The target is a (2Fe-2S) ferredoxin domain-containing protein from Xylophilus.

Target sequence: MKNESPRELPFRLDAMVLVCKACGKRSSGPKKFKPKHLAQEFKSEGREARMKTRVVLTSCMGLCPKNAAAVAAIGPDGHPAQFAIESLDQVPQALAAAAPGRS

Starting minibinder: PSEEELRTRINVASTMFRIIVDYLRYRLRGGKVENPEALSYVFDPEDDEEETLREIYEMHMRVMRRIANA

Modelled complex:
Amino acid sequence: MKNESPRELPFRLDAMVLVCKACGKRSSGPKKFKPKHLAQEFKSEGREARMKTRVVLTSCMGLCPKNAAAVAAIGPDGHPAQFAIESLDQVPQALAAAAPGRS
Amino acid sequence: PSEEELRTRINVASTMFRIIVDYLRYRLRGGKVENPEALSYVFDPEDDEEETLREIYEMHMRVMRRIANA
């Protein structure tokens, strides 16, 4: 008889990205995109890089960059980095910084 | 680590903890909140919420370990 053991769920997250949703409401916030659009771009970039990437919009993290949205990216070892994202063109480099060594 | 690096780790851990607490409160109230805009998080509707919370919990613990080992 086989015991009913719980399924082991692997933790295989390559990056977690926290995107400030409050930055889109500031008059000095990002000019080229909305926080929701930035979150979608991180998700799309993760898919293209074949990385499992979880993106969450979050409340203010206490960073108020001018003409940018605050983003925190956390790699699999729990090392966080924070970025001021001024344009969607910066997303690939920010994501790569969170999960170095993934191809 | 520098003071700036430690502040970043603490800031990120604190942010993730707020999400965990707010999500648990949301679930304890049967998925009803009077002001959804006040929530500290918005999950992607295509993502499973419980899986995302589990990922946030695990990543929060990993950031806390880096704070403790600093």

All complexes here are computer models, and every binding outcome is a prediction rather than a measurement.

Round 1 makes D44→W/M59→T in the binder. Loop residue D44 forms a salt bridge with target K43, and M59, in helix 2, lies against target F11, M16, I74 and G75. The variant is predicted to perform worse than the starting design, which remains the current lead. W44 spreads over target K36, A39, Q40, K43 and L57, while T59 keeps only target M16 and I74. The added surface may not repay the lost charge pair, though either substitution could be responsible.

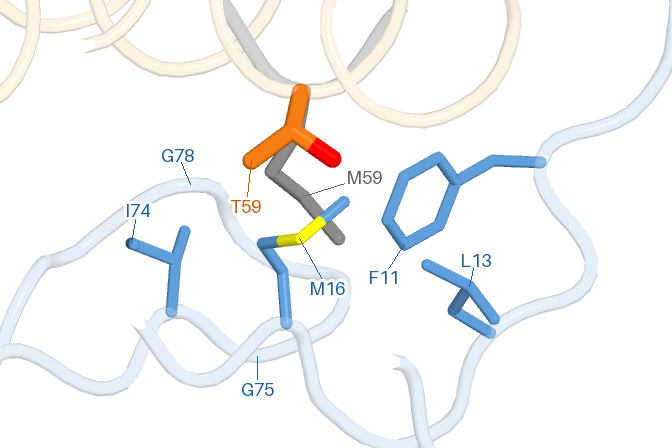
M59→T near target F11, M16 and I74, with the old side chain gray, the new one orange and target residues blue. Here and below, any dashes link polar atoms that lie close in one sampled model; the description keeps to bonds found in a majority of the models.

Round 2 tries T15→W/V42→Y. T15, in helix 1, touches target T58 and M61; V42, in the loop, rests on target K21 and L57. The modeled complex is about equally stable, and the current lead stays. W15 leaves target T58 and reaches L63, A72 and Q82, while Y42 trades target K21 for K36. The large rings seem to exchange contacts without a net benefit.

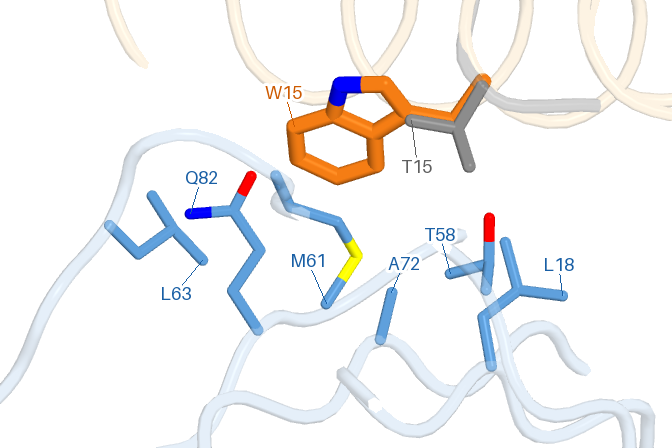
T15→W among target T58, M61, L63, A72 and Q82.

Round 3 brings M16→L/V42→E. Binder M16, in helix 1, only grazes target M16 and L18, and V42 lies on target K21 and L57. Predicted binding is improved, and this becomes the current lead. L16 settles against target L18. E42 forms a salt bridge with target K36 while keeping the backbone hydrogen bonding to target L57. Better nonpolar fit and charge pairing are both plausible causes.

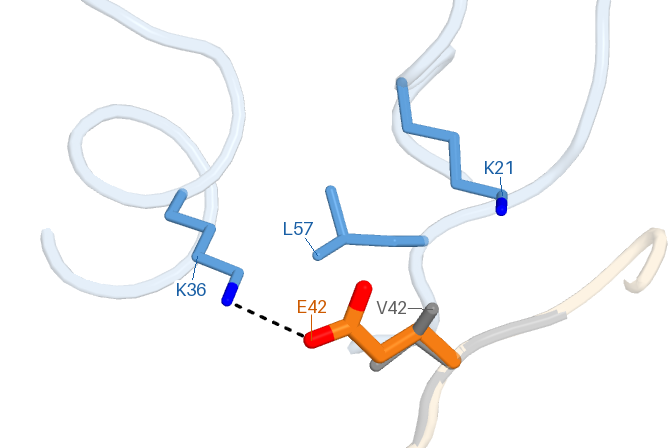
V42→E beside target K21, K36 and L57.

Round 4 adds S14→R/T15→I/L28→R, all in helix 1. S14 and L28 have no lasting target contact, and T15 touches target L18, T58 and M61. The variant is expected to outperform the current lead, and all these substitutions are carried forward. R14 hydrogen-bonds to the backbone of target M61, I15 keeps threonine's partners, and R28 stays off the interface. Binder N11 and R18 gain hydrogen bonds to target Q82 and T58. The extra polar anchoring and more hydrophobic isoleucine may each contribute.

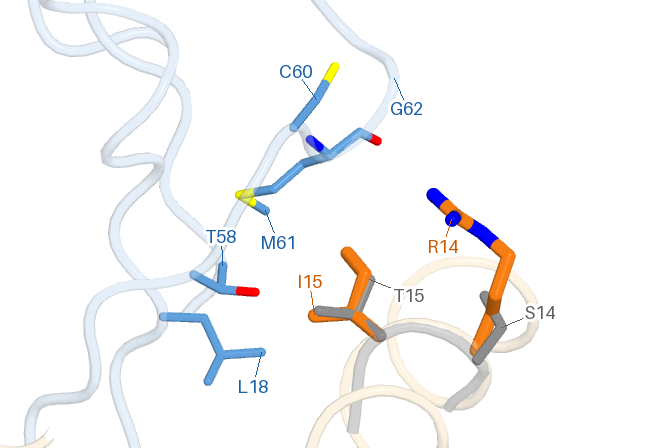
T15→I and S14→R near target L18, T58 and M61.

Round 5 tests T8→N/I19→W/F43→L. In helix 1, T8 sits on target P80, A81 and Q82, and I19 brushes target L18, V56 and T58. Loop residue F43 covers target V56. The complex is computed to be less stable than the current lead's. N8 hydrogen-bonds to target Q82 but leaves P80 and A81, W19 meets target V56, and L43 loses contact. Binder I15 and L16 also lose packing, suggesting that the bulky tryptophan or its companions unsettle helix 1.

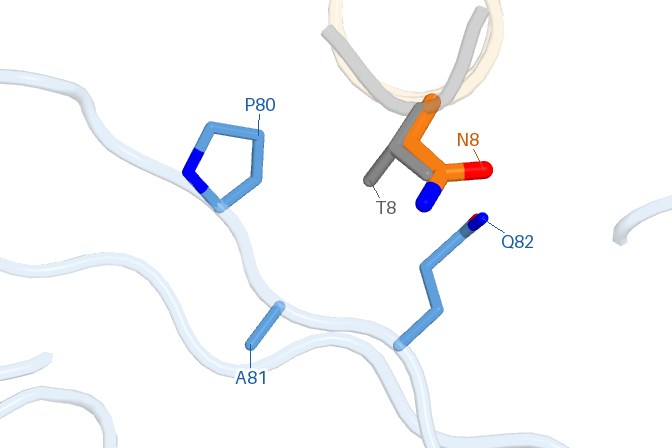
T8→N beside target P80, A81 and Q82.

Round 6 makes Y41→W/F43→Y/E55→T. Loop residue Y41 skims target K21 and V56 through T58, and F43 rests on target V56. E55, in helix 2, bridges to target K52 and R54 and touches F11 and L13. Predicted binding is impaired, so the current lead stands. W41 remains peripheral, Y43 only grazes target V55, and T55 touches target F11 and M16 but cannot form salt bridges. Lost charge pairing and lost V56 packing are the likely costs.

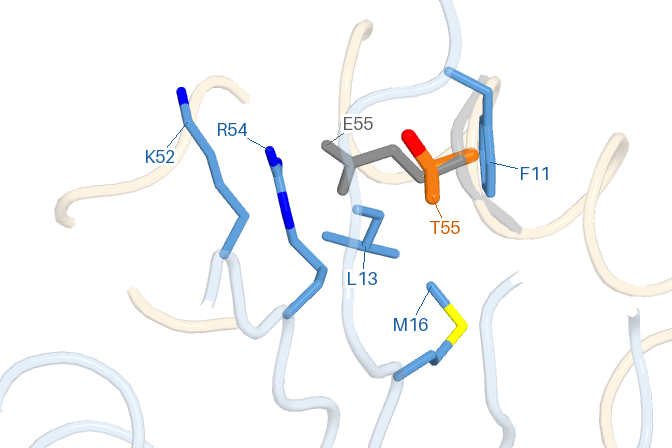
E55→T near target F11, L13, K52 and R54.

Round 7 pairs Y41→F/I56→F. Y41 lightly touches the target strand around L57, and I56, in helix 2, lies on target M16. The variant is predicted to fall short of the current lead. F41 behaves much like tyrosine. F56 reaches target V56, but binder F43 loses that contact, and binder L16 and E55 lose packing too. The larger ring at 56 may crowd its neighbors.

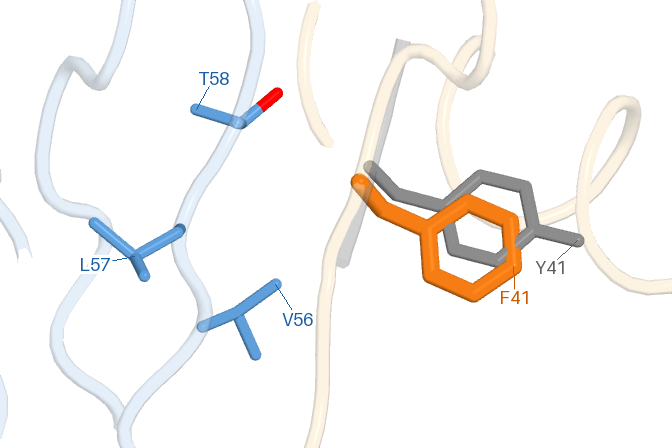
Y41→F alongside target V56, L57 and T58.

Round 8 introduces R18→L/S40→Y/D44→Y. Binder R18, in helix 1, hydrogen-bonds to target T58, S59 and C60. The backbone of loop residue S40 bonds to target T58 and S59, and D44 pairs with target K43. The complex is expected to be far less stable, and the variant is dropped. The model cannot place the binder reliably, so no new contacts can be read. Removing polar anchors while adding bulk to the loop is a possible cause.

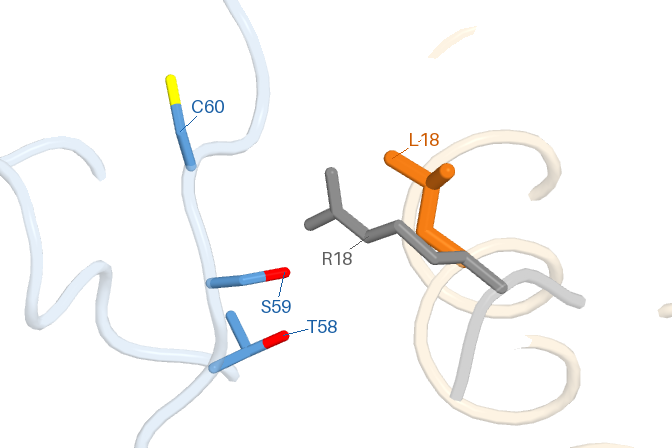
R18→L at target T58, S59 and C60.

Round 9 tries R9→Y/I15→T/E42→V. R9, in helix 1, leans on target P80; I15 touches target L18, T58 and M61; E42 pairs with target K36. Predicted binding is severely impaired relative to the current lead. Y9 gains a hydrogen bond to target H79 and T15 keeps the same partners, but V42 forfeits the salt bridge, and binder R18 loses hydrogen bonds. Reverting 15 and 42 probably undoes earlier gains, although Y9 may share the blame.

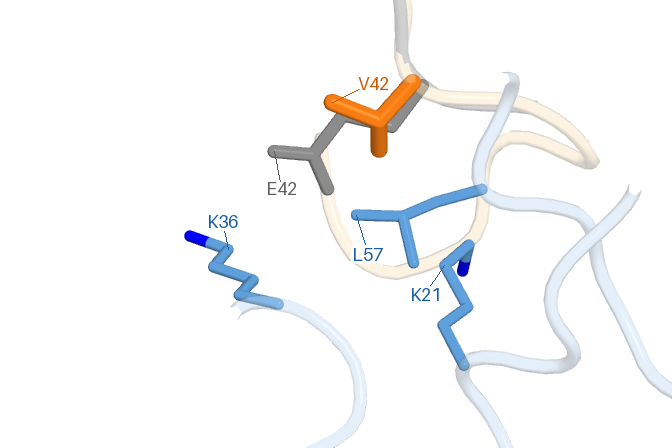
E42→V beside target K21, K36 and L57.

Round 10 makes I19→A/F43→V/D47→E. I19 sits at the edge of target L18, V56 and T58, and F43 on target V56. Loop residue D47 bridges to target K43 and R54. The variant is predicted to perform far worse than the current lead. A19 and V43 make no steady contact, and E47 keeps its salt bridges but no longer packs against R54. Binder T8, I15 and L16 lose contacts as well, so the smaller side chains may leave the interface poorly supported.

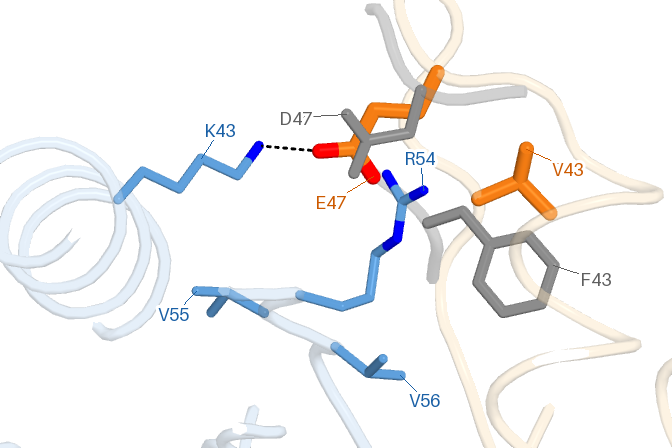
D47→E and F43→V near target K43, R54 and V56.

Round 11 combines R9→Y/M59→Y. R9 touches target P80, and M59 now rests on target M16 and I74. The modeled complex is less stable than the current lead's. Y9 again bonds to target H79, while Y59 bonds to the backbone of target L13 and extends to G75 and P76. Binder T8 slips off target A81, but the contacts look richer overall and do not explain the decline.

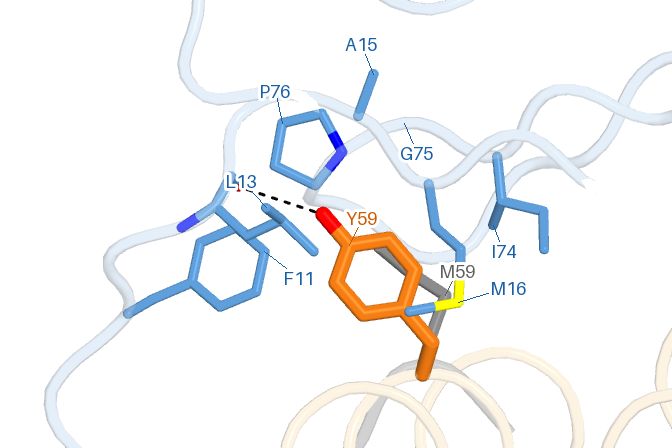
M59→Y among target L13, M16, I74, G75 and P76.

Round 12 tests D47→E/E51→P. D47 pairs with target K43 and R54, and E51, in helix 2, with target K52 and R54. Computed binding is impaired, and the current lead is kept. E47 preserves aspartate's contacts, whereas P51 makes none. Losing an acid beside this basic patch is the simplest reading, though proline may also disturb the helix, and the longer E47 may carry its own cost.

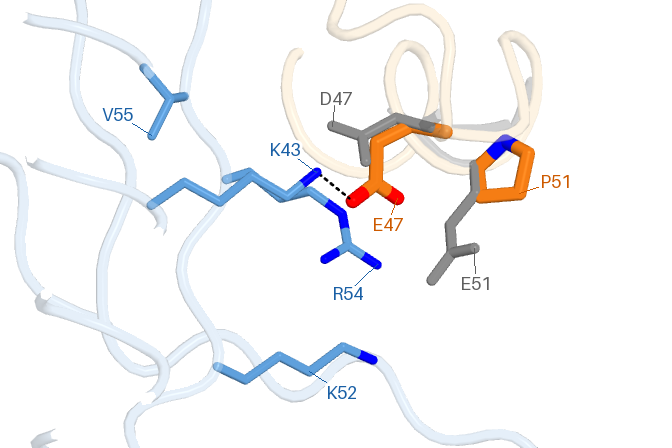
D47→E and E51→P facing target K43, K52 and R54.

Round 13 brings M59→S/R66→L, both in helix 2. M59 touches target M16 and I74, and R66 lies along target G78 and H79. The variant is predicted to perform about on par with the current lead, which stays. S59 retains only target M16, L66 keeps arginine's partners, and binder V63 moves onto target I74. This end of the helix seems fairly tolerant, so T59 may not have been the main problem in round 1.

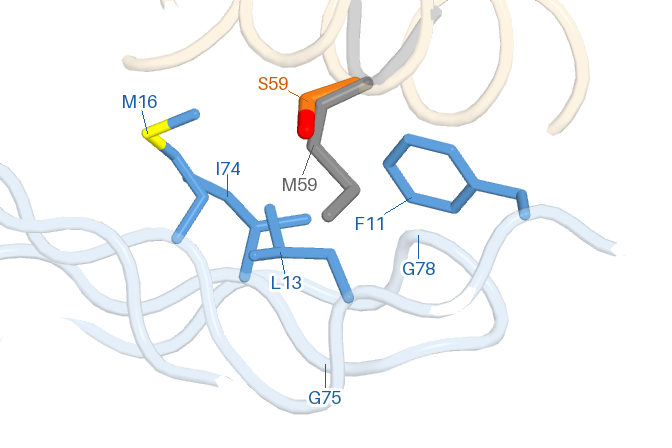
M59→S near target F11, M16 and I74.

Round 14 makes F17→G/Y41→F/L53→F. F17 in helix 1 and L53 in helix 2 have no steady target contact, and Y41 skims the target strand around L57. The complex is predicted to be more stable, and this becomes the current lead. G17 and F53 stay off the target, and F41 only brushes target K21 and L57. Interface contacts do not explain the gain; repacking within the binder might. Since Y41→F also appeared in unsuccessful round 7, it earns no separate credit.

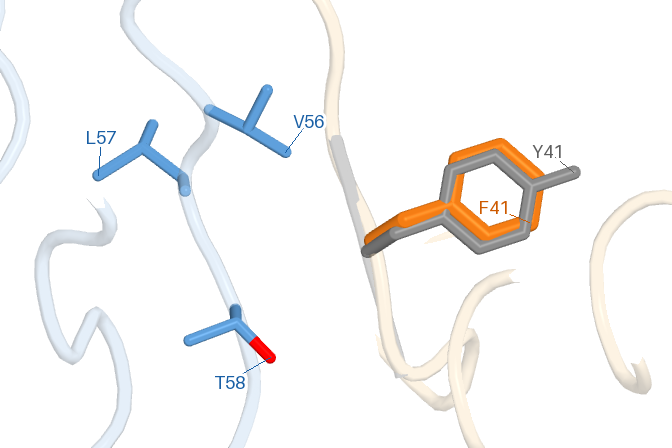
Y41→F next to target V56, L57 and T58.

Round 15 tries E42→Y/T52→R/I56→Y. E42 pairs with target K36, while in helix 2, T52 touches target R54 and I56 touches target M16. Predicted binding is greatly impaired, so none of these is kept. Y42 loses the salt bridge, and R52 puts a positive charge against target R54. Y56 reaches target V56 as binder F43 loses it, echoing round 7, and binder D44 loses contacts too. Poorer charge matching and crowding probably add up.

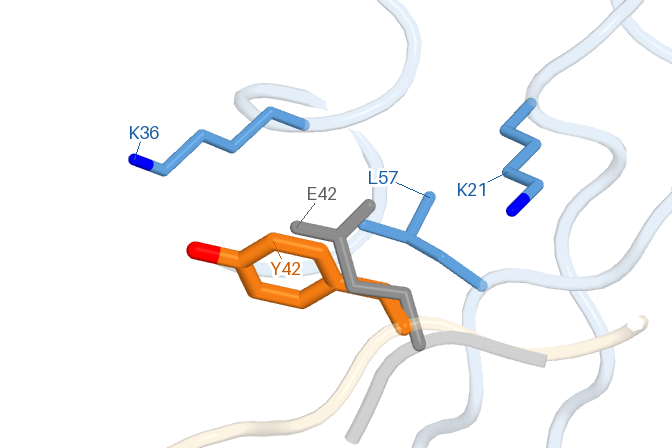
E42→Y beside target K21, K36 and L57.

Round 16 introduces R18→S/S40→Y/D47→E. R18 hydrogen-bonds to target T58 through C60, S40's backbone to target T58 and S59, and D47 pairs with target K43 and R54. The variant is expected to perform worse than the current lead. S18 loses touch with the target. Y40 keeps the backbone pairing with target S59 and trades the T58 bond for one to C60, while E47 holds its salt bridges. The missing arginine network is a likely cost, as in round 8.

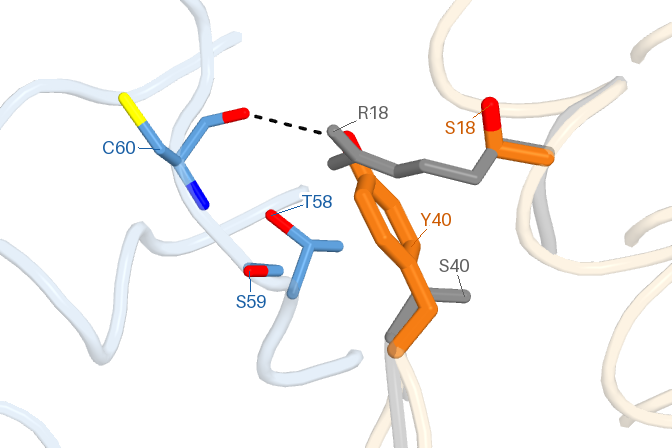
S40→Y and R18→S at target T58, S59 and C60.

Round 17 makes R14→S/E37→V/E58→K. R14 bonds to the backbone of target M61. Loop residue E37 bonds to target K21 through its backbone and bridges to target K25, and E58, in helix 2, lies on target F11. The modeled complex is less stable than the current lead's. S14 loses contact, V37 and K58 only graze their former partners, and binder E55 loses its bridge to target K52. Lost polar anchors and a more positive binder plausibly suit this lysine-rich surface poorly.

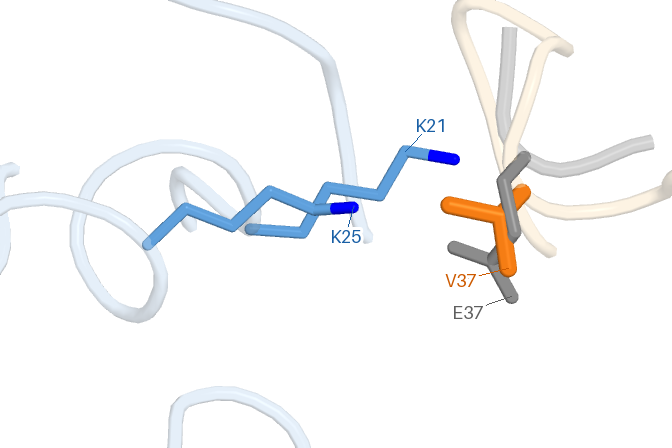
E37→V near target K21 and K25.

The best design overall is the round 14 variant, carrying S14→R/T15→I/M16→L/F17→G/L28→R/Y41→F/V42→E/L53→F. It is predicted to bind far better than the starting design, with a confidently modeled interface.

Final sequence: PSEEELRTRINVARILGRIIVDYLRYRRRGGKVENPEALSFEFDPEDDEEETFREIYEMHMRVMRRIANA

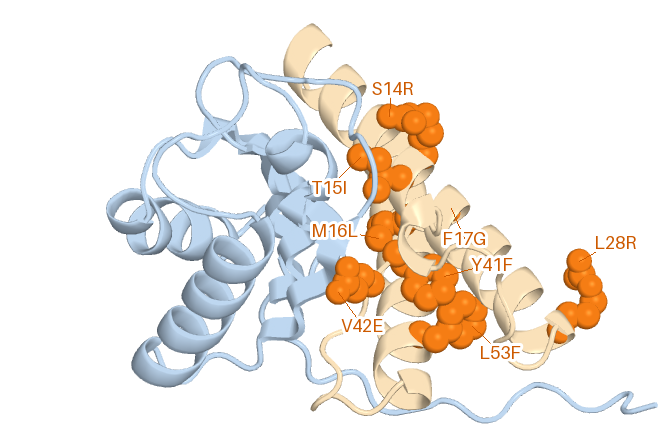
The final complex, with the target pale blue, the binder pale orange and side chains that differ from the start as orange spheres.

Because substitutions always came in groups, the lessons for single positions are inferences. The predictions favor acids facing the target's basic residues: binder E37 at K25, E42 at K36, D44 and D47 at K43, and E51 and E55 at K52 and R54. They favor a loop whose backbone at binder 40 and 42 pairs with target L57 through S59, with binder N11, R14 and R18 hydrogen-bonding along target T58 through M61.

Nonpolar packing appears to depend on fit. The favored set is binder I15 on target T58 and M61, L16 on target L18, F43 on target V56 and I56 on target M16, with T8 against target P80 through Q82. Binder 59 and 66 tolerate some change.

The predictions argue against removing those acids or R18, replacing F43, and putting aromatic rings at 56 or arginine at 52. Even the conservative D47→E appears only in variants predicted to bind less well, and large side chains that merely touch more of the target bring no dependable gain.